# Fitting a minibinder to a sigma-70 family RNA polymerase sigma factor

Target sequence: MFEINMTINERLRDIRDLKDAISSLENDKLELEKTYPVQSRRIRKKKARLLVAIRGIKVKRQRMIDLINQLSDENQRKILTLQYIEGVKDKHLVEVSGLKDYREVSSIRQKAIKNLERLQKQLEQPQA

Starting binder, 63 residues: SDELEELTDEFLDIVEEYVDDPNFEKKRDKLKKKALKKLKGKTEEEINEIFLEAIDNDDFEDD

Backbone model:
Amino acid sequence: MFEINMTINERLRDIRDLKDAISSLENDKLELEKTYPVQSRRIRKKKARLLVAIRGIKVKRQRMIDLINQLSDENQRKILTLQYIEGVKDKHLVEVSGLKDYREVSSIRQKAIKNLERLQKQLEQPQA
Amino acid sequence: SDELEELTDEFLDIVEEYVDDPNFEKKRDKLKKKALKKLKGKTEEEINEIFLEAIDNDDFEDD
Repeated sequence: MFEINMTINERLRDIRDLKDAISSLENDKLELEKTYPVQSRRIRKKKARLLVAIRGIKVKRQRMIDLINQLSDENQRKILTLQYIEGVKDKHLVEVSGLKDYREVSSIRQKAIKNLERLQKQLEQPQA
Repeated sequence: SDELEELTDEFLDIVEEYVDDPNFEKKRDKLKKKALKKLKGKTEEEINEIFLEAIDNDDFEDD
């Protein structure tokens, strides 16, 4: 259950944690399709539930991807995508990003988060 | 709104396949109107949970 008032850090952590959930649910769906070539109603119901669950998680991720892509700074978009969308581990971010060192990565990440917080507030109309 | 209608249609497409009822198309407009009233003002996350519960409870068999 997600509230509209989640901070950017909370949303990013949530999205990163859900990456494995998508993979697990997609594998469950494939296994049902392989195991039961004739689809009983009970199996179709399990598949429908999996499809809705997968869609919900993908929607959350896509909304964050869209928000990240609104950042004007290319390195800010790159760092957040690598870390939270692709799941690149902290120890590999410097190498994969091509940035100078981890202090630079950390600085870019913090500025990106601050910019996303500003964007999120702009999209939340006080009256809407 | 148009976004809510599209989302509702996506979920009803999923429901149609699992229910596998040749009469579903006759019920679809009624179900859609009923769903839109219930879903108005809800977040996409809340809507997703509502459809998960409806599937678990077989709410689409009885209309």

The site on this sigma factor centres on a helix running from Arg41 to Arg63. Along it, the target's nonpolar Ala48, Leu51, Val52 and Val59 lie among positively charged side chains. The binder faces them with helices 1 and 3 and an acidic tail. All structures and binding effects here are computed, not measured.

Each mutant is made from, and compared with, the best design so far, called the working design.

## Helix 3 and its neighbours on helix 1

True or false: with p.Glu44Gln, the binder no longer binds as well as the starting design.

Prediction: False; it binds better, and this becomes the working design. Binder Gln44, on helix 3, keeps the glutamate's contact with target Val59 and adds a hydrogen bond to target Arg63, while binder Leu7 also reaches Val59. A neutral polar group appears to suit this spot.

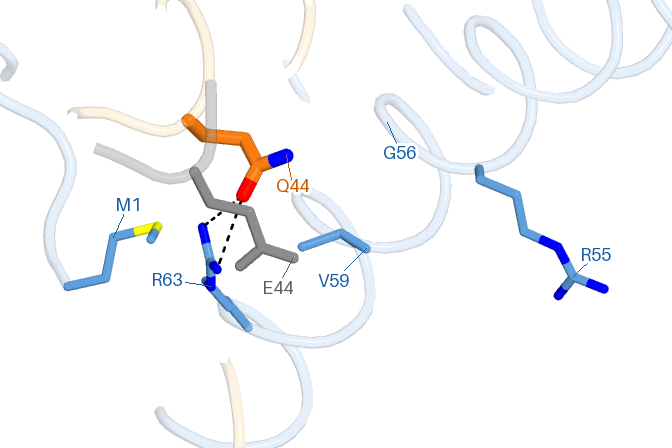
The p.Glu44Gln site, with the old side chain gray, the new one orange and target residues, including Val59 and Arg63, blue. Dashes in these pictures mark polar contacts in a single prediction; the discussion ignores those that don't recur across predictions.

Would the p.Leu52Phe mutant bind less well than the working design?

Prediction: Yes, less well, so leucine stays. On helix 3, the ring keeps leucine's contacts with target Arg49 and Val52 and adds Ala53. Binder Tyr18 loses touch with target Arg41, but the contacts offer no clear explanation.

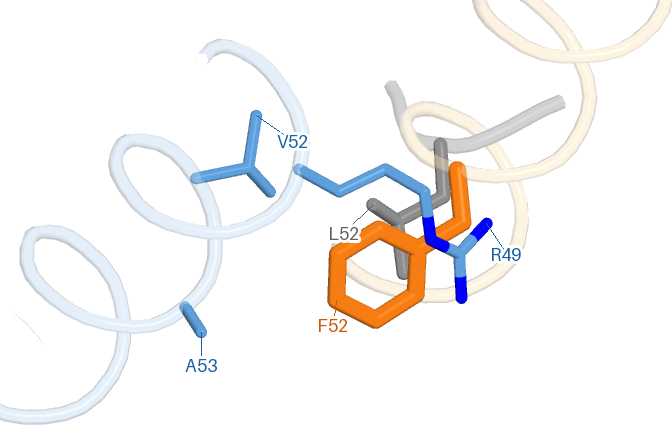
The p.Leu52Phe substitution beside target Arg49, Val52 and Ala53.

Would you expect p.Ile14Ala + p.Asp56Asn to loosen the binder's hold?

Prediction: Yes, it loosens, and both are dropped. On helix 1, Ile14 covers target Ala48, Leu51 and Val52, whereas alanine reaches only Ala48. On helix 3, Asn56 replaces a salt bridge to target Arg49 with a hydrogen bond. Either loss could contribute.

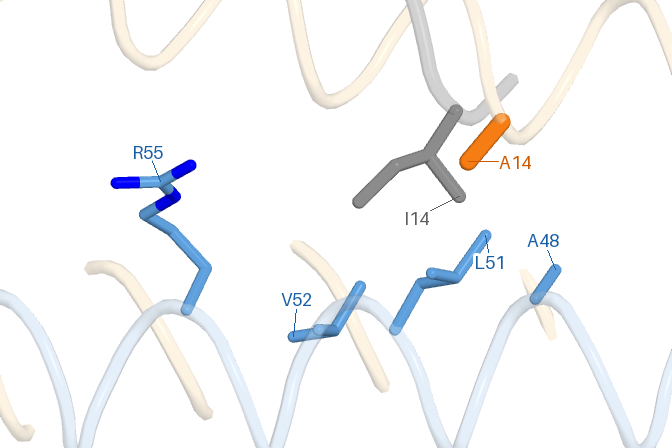
The p.Ile14Ala substitution facing target Ala48, Leu51, Val52 and Arg55.

Does p.Asn48Tyr compromise binding?

Prediction: No, it roughly matches the working design, which stays as it is. Asn48 on helix 3 only grazes the target, while tyrosine lies against target Arg55, Gly56 and Val59. That gain may be offset as binder Glu3 and Gln44 lose their bonds to target Arg63.

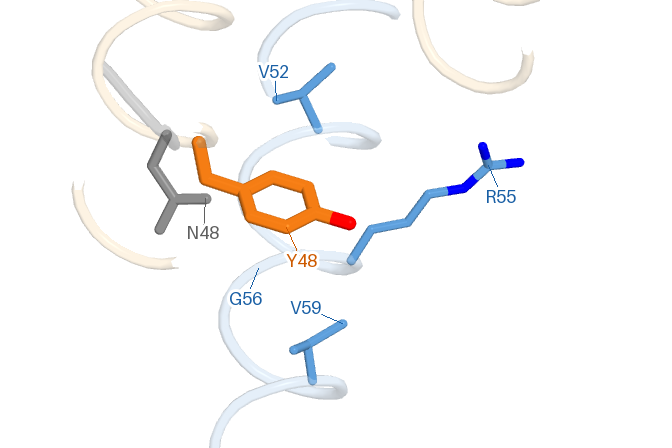
The p.Asn48Tyr substitution near target Val52, Arg55, Gly56 and Val59.

True or false: with p.Asp56Thr, the binder no longer binds as well.

Prediction: False; it binds about as well, though aspartate is retained. Threonine keeps the backbone hydrogen bond to target Lys45 and hydrogen-bonds to target Arg49 in place of the salt bridge. A negative charge therefore seems optional here.

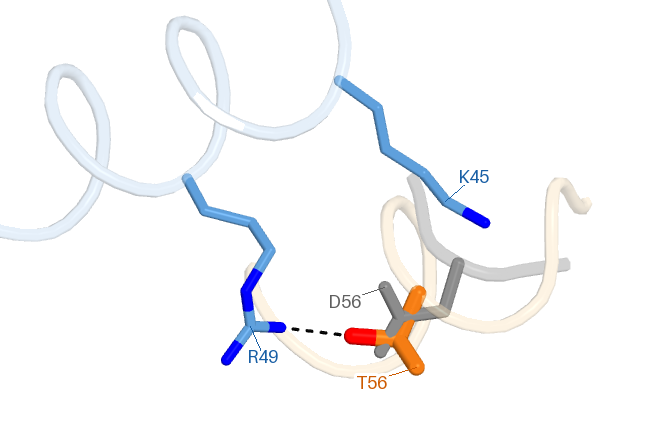
The p.Asp56Thr substitution with target Lys45 and Arg49.

Would the p.Asn48Gln mutant bind less well?

Prediction: No, about as well, and it is not adopted. The longer amide rests on target Val52, and binder Leu4 and Leu7 meet target Phe2. Contacts with target Arg41, Val59 and Arg63 are lost, suggesting an even trade.

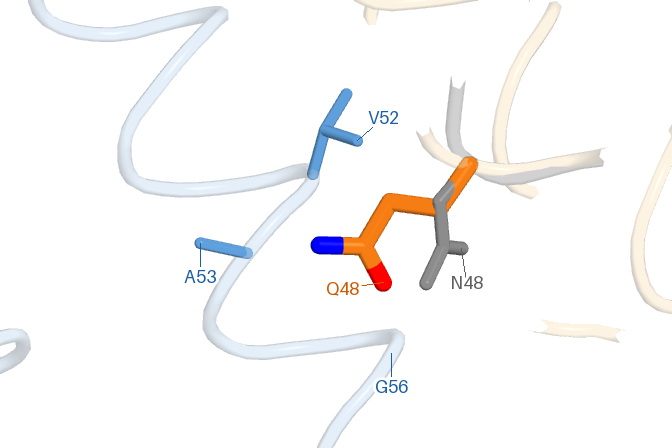
The p.Asn48Gln substitution beside target Val52, Ala53 and Gly56.

## Helix 1 and the acidic tail

Would you expect p.Tyr18Gly + p.Asp56Glu to loosen the hold?

Prediction: Yes, greatly, and neither is kept. The mutant cannot be placed reliably on the target, so its contacts are unknown. Tyr18 on helix 1 lies against target Arg41, Arg44, Lys45 and Ala48. Glycine removes that ring and tends to destabilise helices, a plausible cause, although the longer acid at binder position 56 may share the blame.

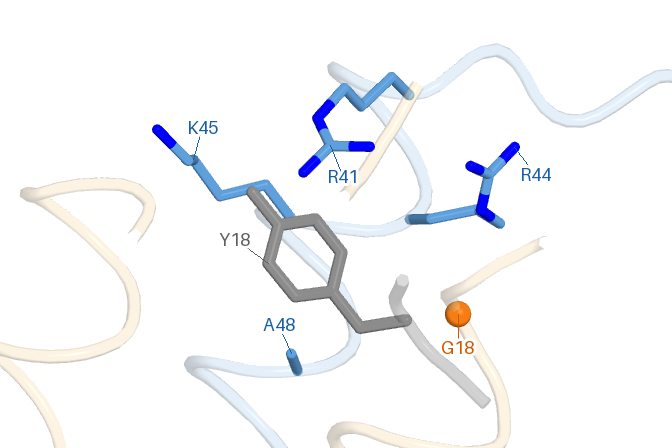
The p.Tyr18Gly substitution, laid onto the earlier design's pose, with target Arg41, Arg44, Lys45 and Ala48.

Does p.Asp58Trp compromise binding?

Prediction: No, it comes out about level, and aspartate stays. Asp58 in the binder's tail forms salt bridges with target Arg41 and Lys45, while tryptophan merely brushes Lys45. New helix 1 contacts with target Phe2 and Lys47 may compensate.

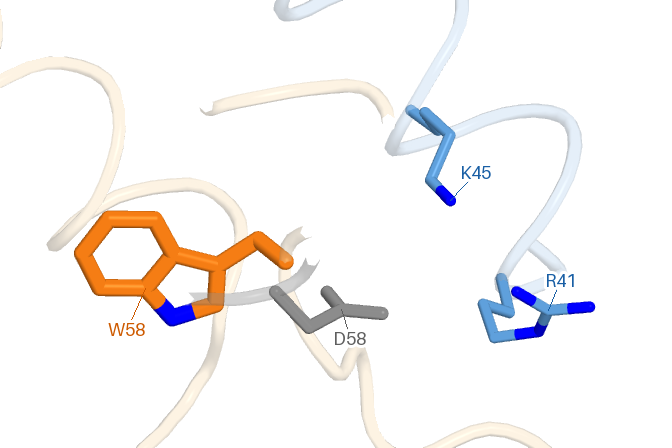
The p.Asp58Trp substitution near target Arg41 and Lys45.

True or false: with p.Glu10Tyr, the binder falls short of the working design.

Prediction: True, it binds less well and is set aside. Tyrosine on helix 1 leans on target Arg55, which Glu10 hardly reaches in the working design, and binder Leu7 loses target Val59. Glu10 does form a salt bridge with Arg55 in the starting design, so its charge may matter more than added surface.

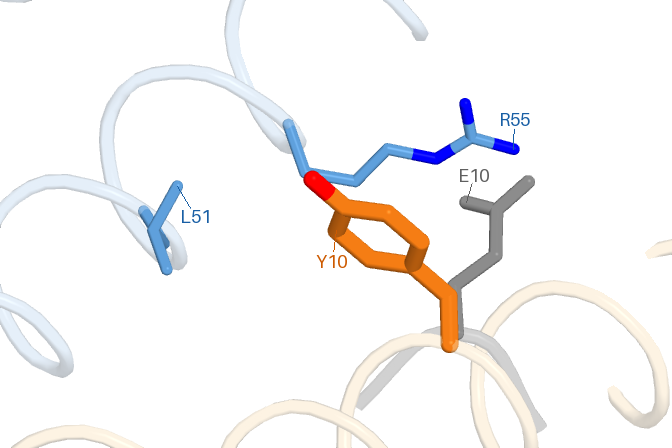
The p.Glu10Tyr substitution beside target Leu51 and Arg55.

Would p.Ile14Ala on its own make the binder bind less well?

Prediction: Yes, less well, so isoleucine stays. Alanine again keeps target Ala48 but gives up Leu51 and Val52. This nonpolar patch seems to need a larger side chain, which could also account for the earlier result with p.Ile14Ala + p.Asp56Asn.

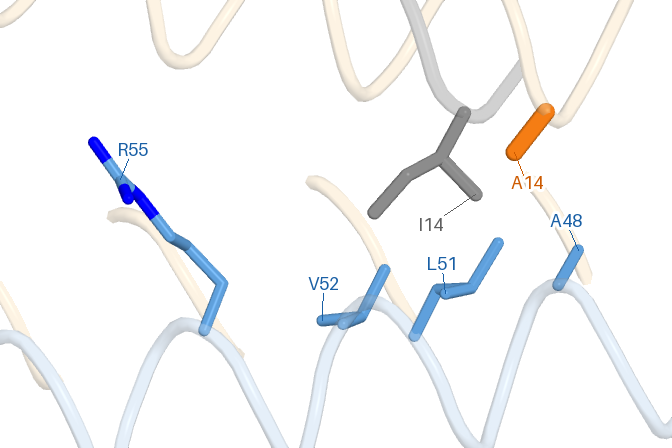
The single p.Ile14Ala substitution with target Ala48, Leu51, Val52 and Arg55.

Would you expect p.Leu7Tyr to loosen the hold?

Prediction: No, it tightens it, and Tyr7 joins Gln44 in the working design. Leucine on helix 1 touches only target Val59, while tyrosine spans target Phe2, Arg55 and Val59. Binder Lys42 gains a backbone hydrogen bond with target Glu3, and binder Gln44 exchanges target Val59 and Arg63 for Phe2. The ring may help draw the target's N-terminal loop into the interface.

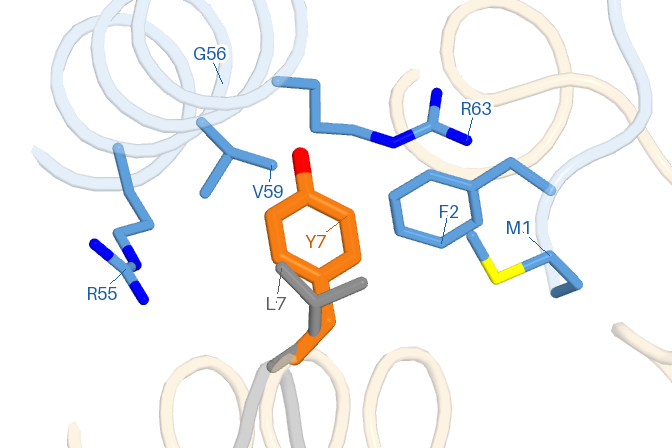
The p.Leu7Tyr substitution among target residues including Phe2, Arg55 and Val59.

## Around target Val52 and the flanking charges

Does p.Leu52Phe + p.Glu61Asp compromise binding?

Prediction: No, it is an improvement, and both enter the working design. Binder Phe52 again adds target Ala53 to its contacts, and the shorter Asp61 in the tail keeps the salt bridge to target Arg41. Binder Ile55 gains a backbone hydrogen bond to target Lys45. Since p.Leu52Phe alone fares worse before Tyr7 is present, the gain could come from Asp61, the pairing or the changed background.

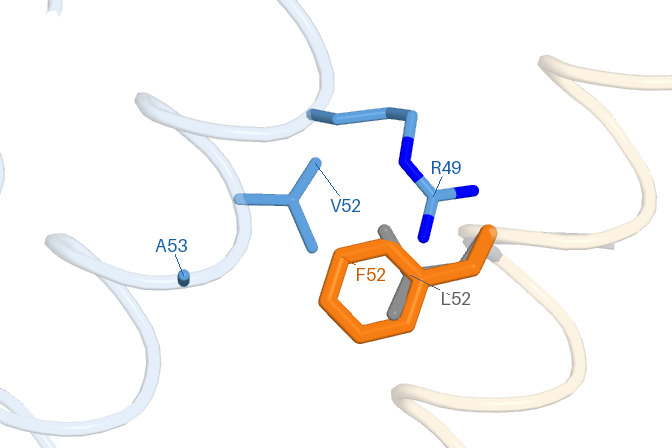
The p.Leu52Phe site in the double mutant, with target Arg49, Val52 and Ala53.

True or false: with p.Phe11Val + p.Phe51Tyr, the binder no longer binds as well.

Prediction: True, it binds far less well, and both phenylalanines stay. They meet target Val52 from helices 1 and 3. Binder Val11 still touches it, but Tyr51 scarcely does. Shrinking one side chain and adding a hydroxyl to the other may disturb the nonpolar packing, though their effects cannot be separated.

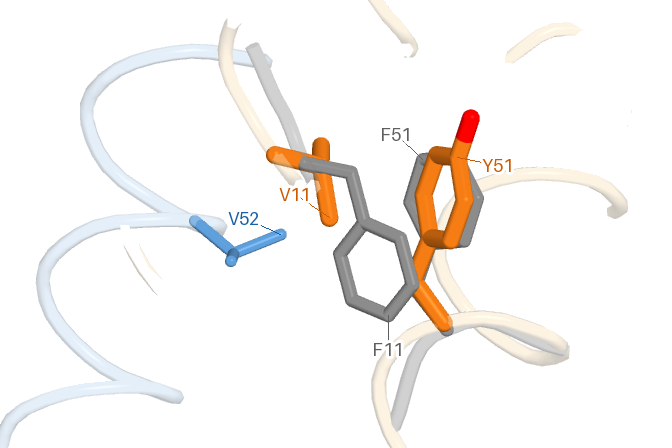
The p.Phe11Val + p.Phe51Tyr substitutions around target Val52.

Would the p.Val19Gln + p.Asp58Gln mutant bind less well?

Prediction: Yes, far less well, and it is discarded. Val19 on helix 1 skims target Arg41 and Arg44, and glutamine there finds no lasting partner. Binder Gln58 still meets target Arg41 and Lys45, but without salt bridges. Because p.Asp58Trp loses those bridges at little cost in an earlier design, charge alone is a doubtful explanation; Val19 may support the binder's own fold.

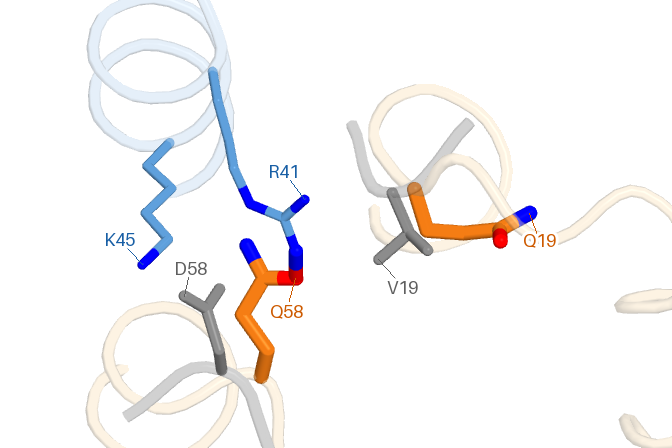
The p.Val19Gln + p.Asp58Gln substitutions with target Arg41 and Lys45.

Would you expect p.Tyr7Glu + p.Glu10His to loosen the hold?

Prediction: Yes, it loosens, and neither is kept. Binder Tyr7 covers target Phe2, Gly56 and Val59, whereas glutamate only grazes Val59. Binder His10 stays against target Arg55 but forms no salt bridge. Both losses fit the single mutants at these positions, though their shares are unknown.

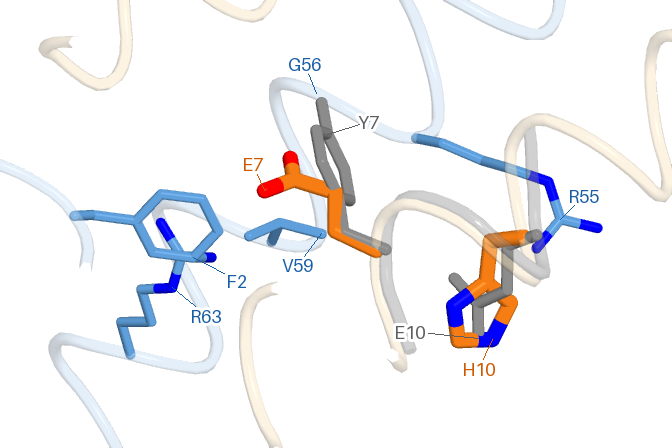
The p.Tyr7Glu + p.Glu10His substitutions near target Phe2, Arg55, Gly56 and Val59.

## Along the face of helix 3

Does p.Ile55Val compromise binding?

Prediction: Yes, severely, so isoleucine stays. Binder Ile55 nestles against target Lys45, Ala48 and Arg49, with a backbone hydrogen bond to Lys45. Valine, just one carbon smaller, retains only Ala48. Binder Phe51 also loses target Val52, and binder Asp58 its salt bridge to Lys45, suggesting that Ile55 seats this whole stretch.

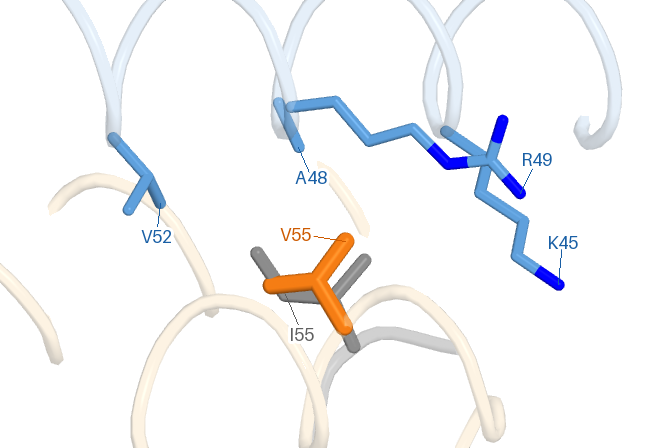
The p.Ile55Val substitution facing target Lys45, Ala48, Arg49 and Val52.

True or false: with p.Ile55Trp, the binder no longer binds as well.

Prediction: True, it binds far less well and is rejected. No dependable bound arrangement emerges, so contacts cannot be compared. The bulky ring probably overfills the space beside target Ala48 that valine underfills.

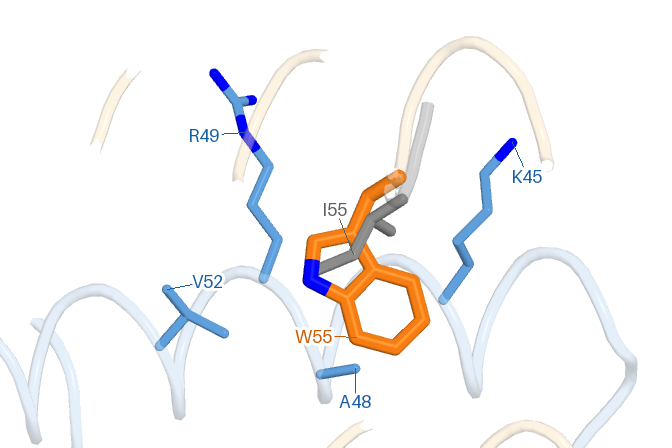
The p.Ile55Trp substitution with target Lys45, Ala48, Arg49 and Val52.

Would the p.Asn48Trp mutant bind less well?

Prediction: Yes, less well, and asparagine remains. Tryptophan spreads over target Val52, Arg55, Gly56 and Val59, where asparagine makes little contact. However, binder Ser1, Glu3 and Leu4 lose interactions with target Met1, Arg63 and Phe2, respectively. Larger than the tolerated tyrosine and glutamine, it may displace the start of helix 1.

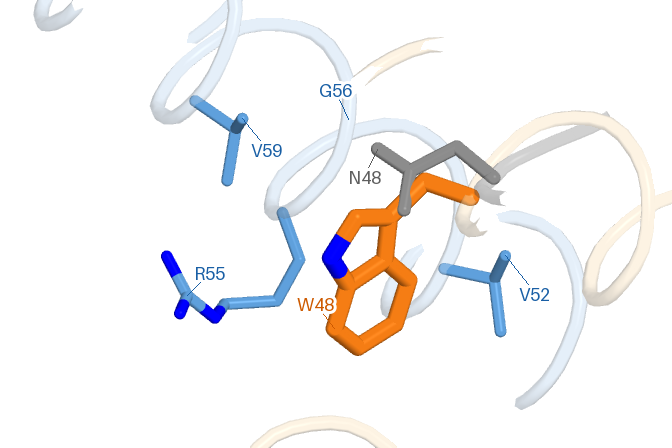
The p.Asn48Trp substitution, with the old binder laid onto the new pose, near target Val52, Arg55, Gly56 and Val59.

Would you expect p.Gln44Thr to loosen the hold?

Prediction: No, the hold is about the same, and glutamine is kept. Binder Gln44 touches target Phe2 and hydrogen-bonds to the backbone of target Gly56. Threonine instead bonds to target Glu3, Arg63 and the Phe2 backbone, while binder Leu4 and Tyr7 shift from Phe2 to target Met1. Either neutral polar residue seems to find partners here.

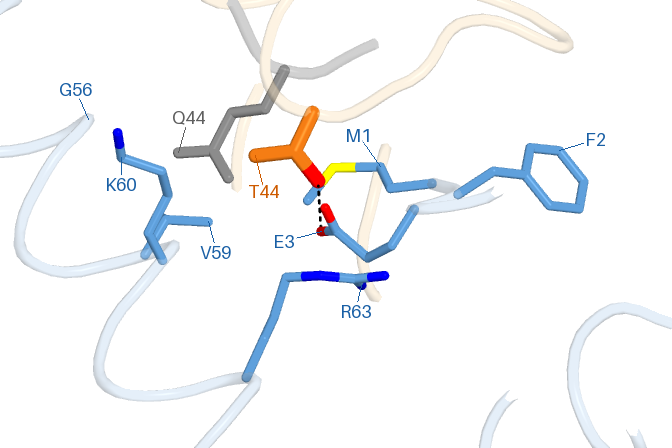
The p.Gln44Thr substitution among target residues including Phe2, Glu3, Gly56 and Arg63.

## The whole interface

The best design overall carries p.Leu7Tyr + p.Glu44Gln + p.Leu52Phe + p.Glu61Asp. It is predicted to bind far better than the starting design, with a confidently modelled interface.

Final sequence: SDELEEYTDEFLDIVEEYVDDPNFEKKRDKLKKKALKKLKGKTQEEINEIFFEAIDNDDFDDD

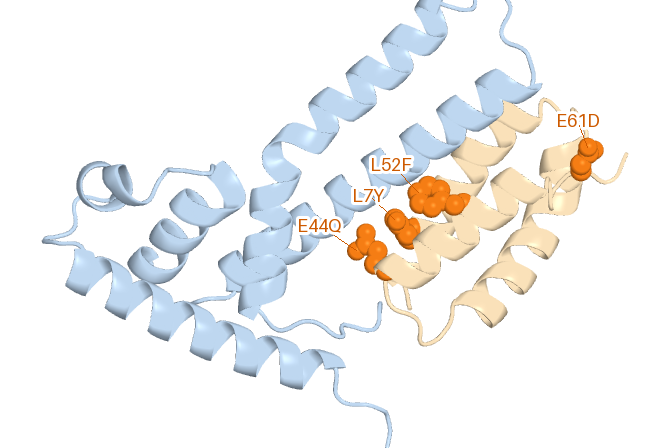
The final complex, with the target pale blue, the binder pale orange and the side chains that differ from the start as orange spheres.

What does this target want from a binder?

The predictions favour a closely fitted nonpolar centre over target Ala48, Leu51 and Val52. They prefer isoleucine at binder position 55, where both valine and tryptophan are very costly, and isoleucine over alanine at 14. Binder Phe11, Tyr18, Val19 and Phe51 also look worth keeping, although that evidence comes only from paired substitutions.

Near the target's N-terminal loop, they favour tyrosine at binder position 7 and a neutral hydrogen-bonding residue at 44. Glutamate is preferred at binder position 10, opposite target Arg55, while positions 56 and 58 can each give up their charge in at least one mutant. Binder Phe52 and Asp61 are supported only as a pair, alongside Tyr7.

The predictions argue against trimming the central side chains, and against adding bulk simply to touch more of the target: large rings at binder positions 10 and 48 add contact without improving computed binding.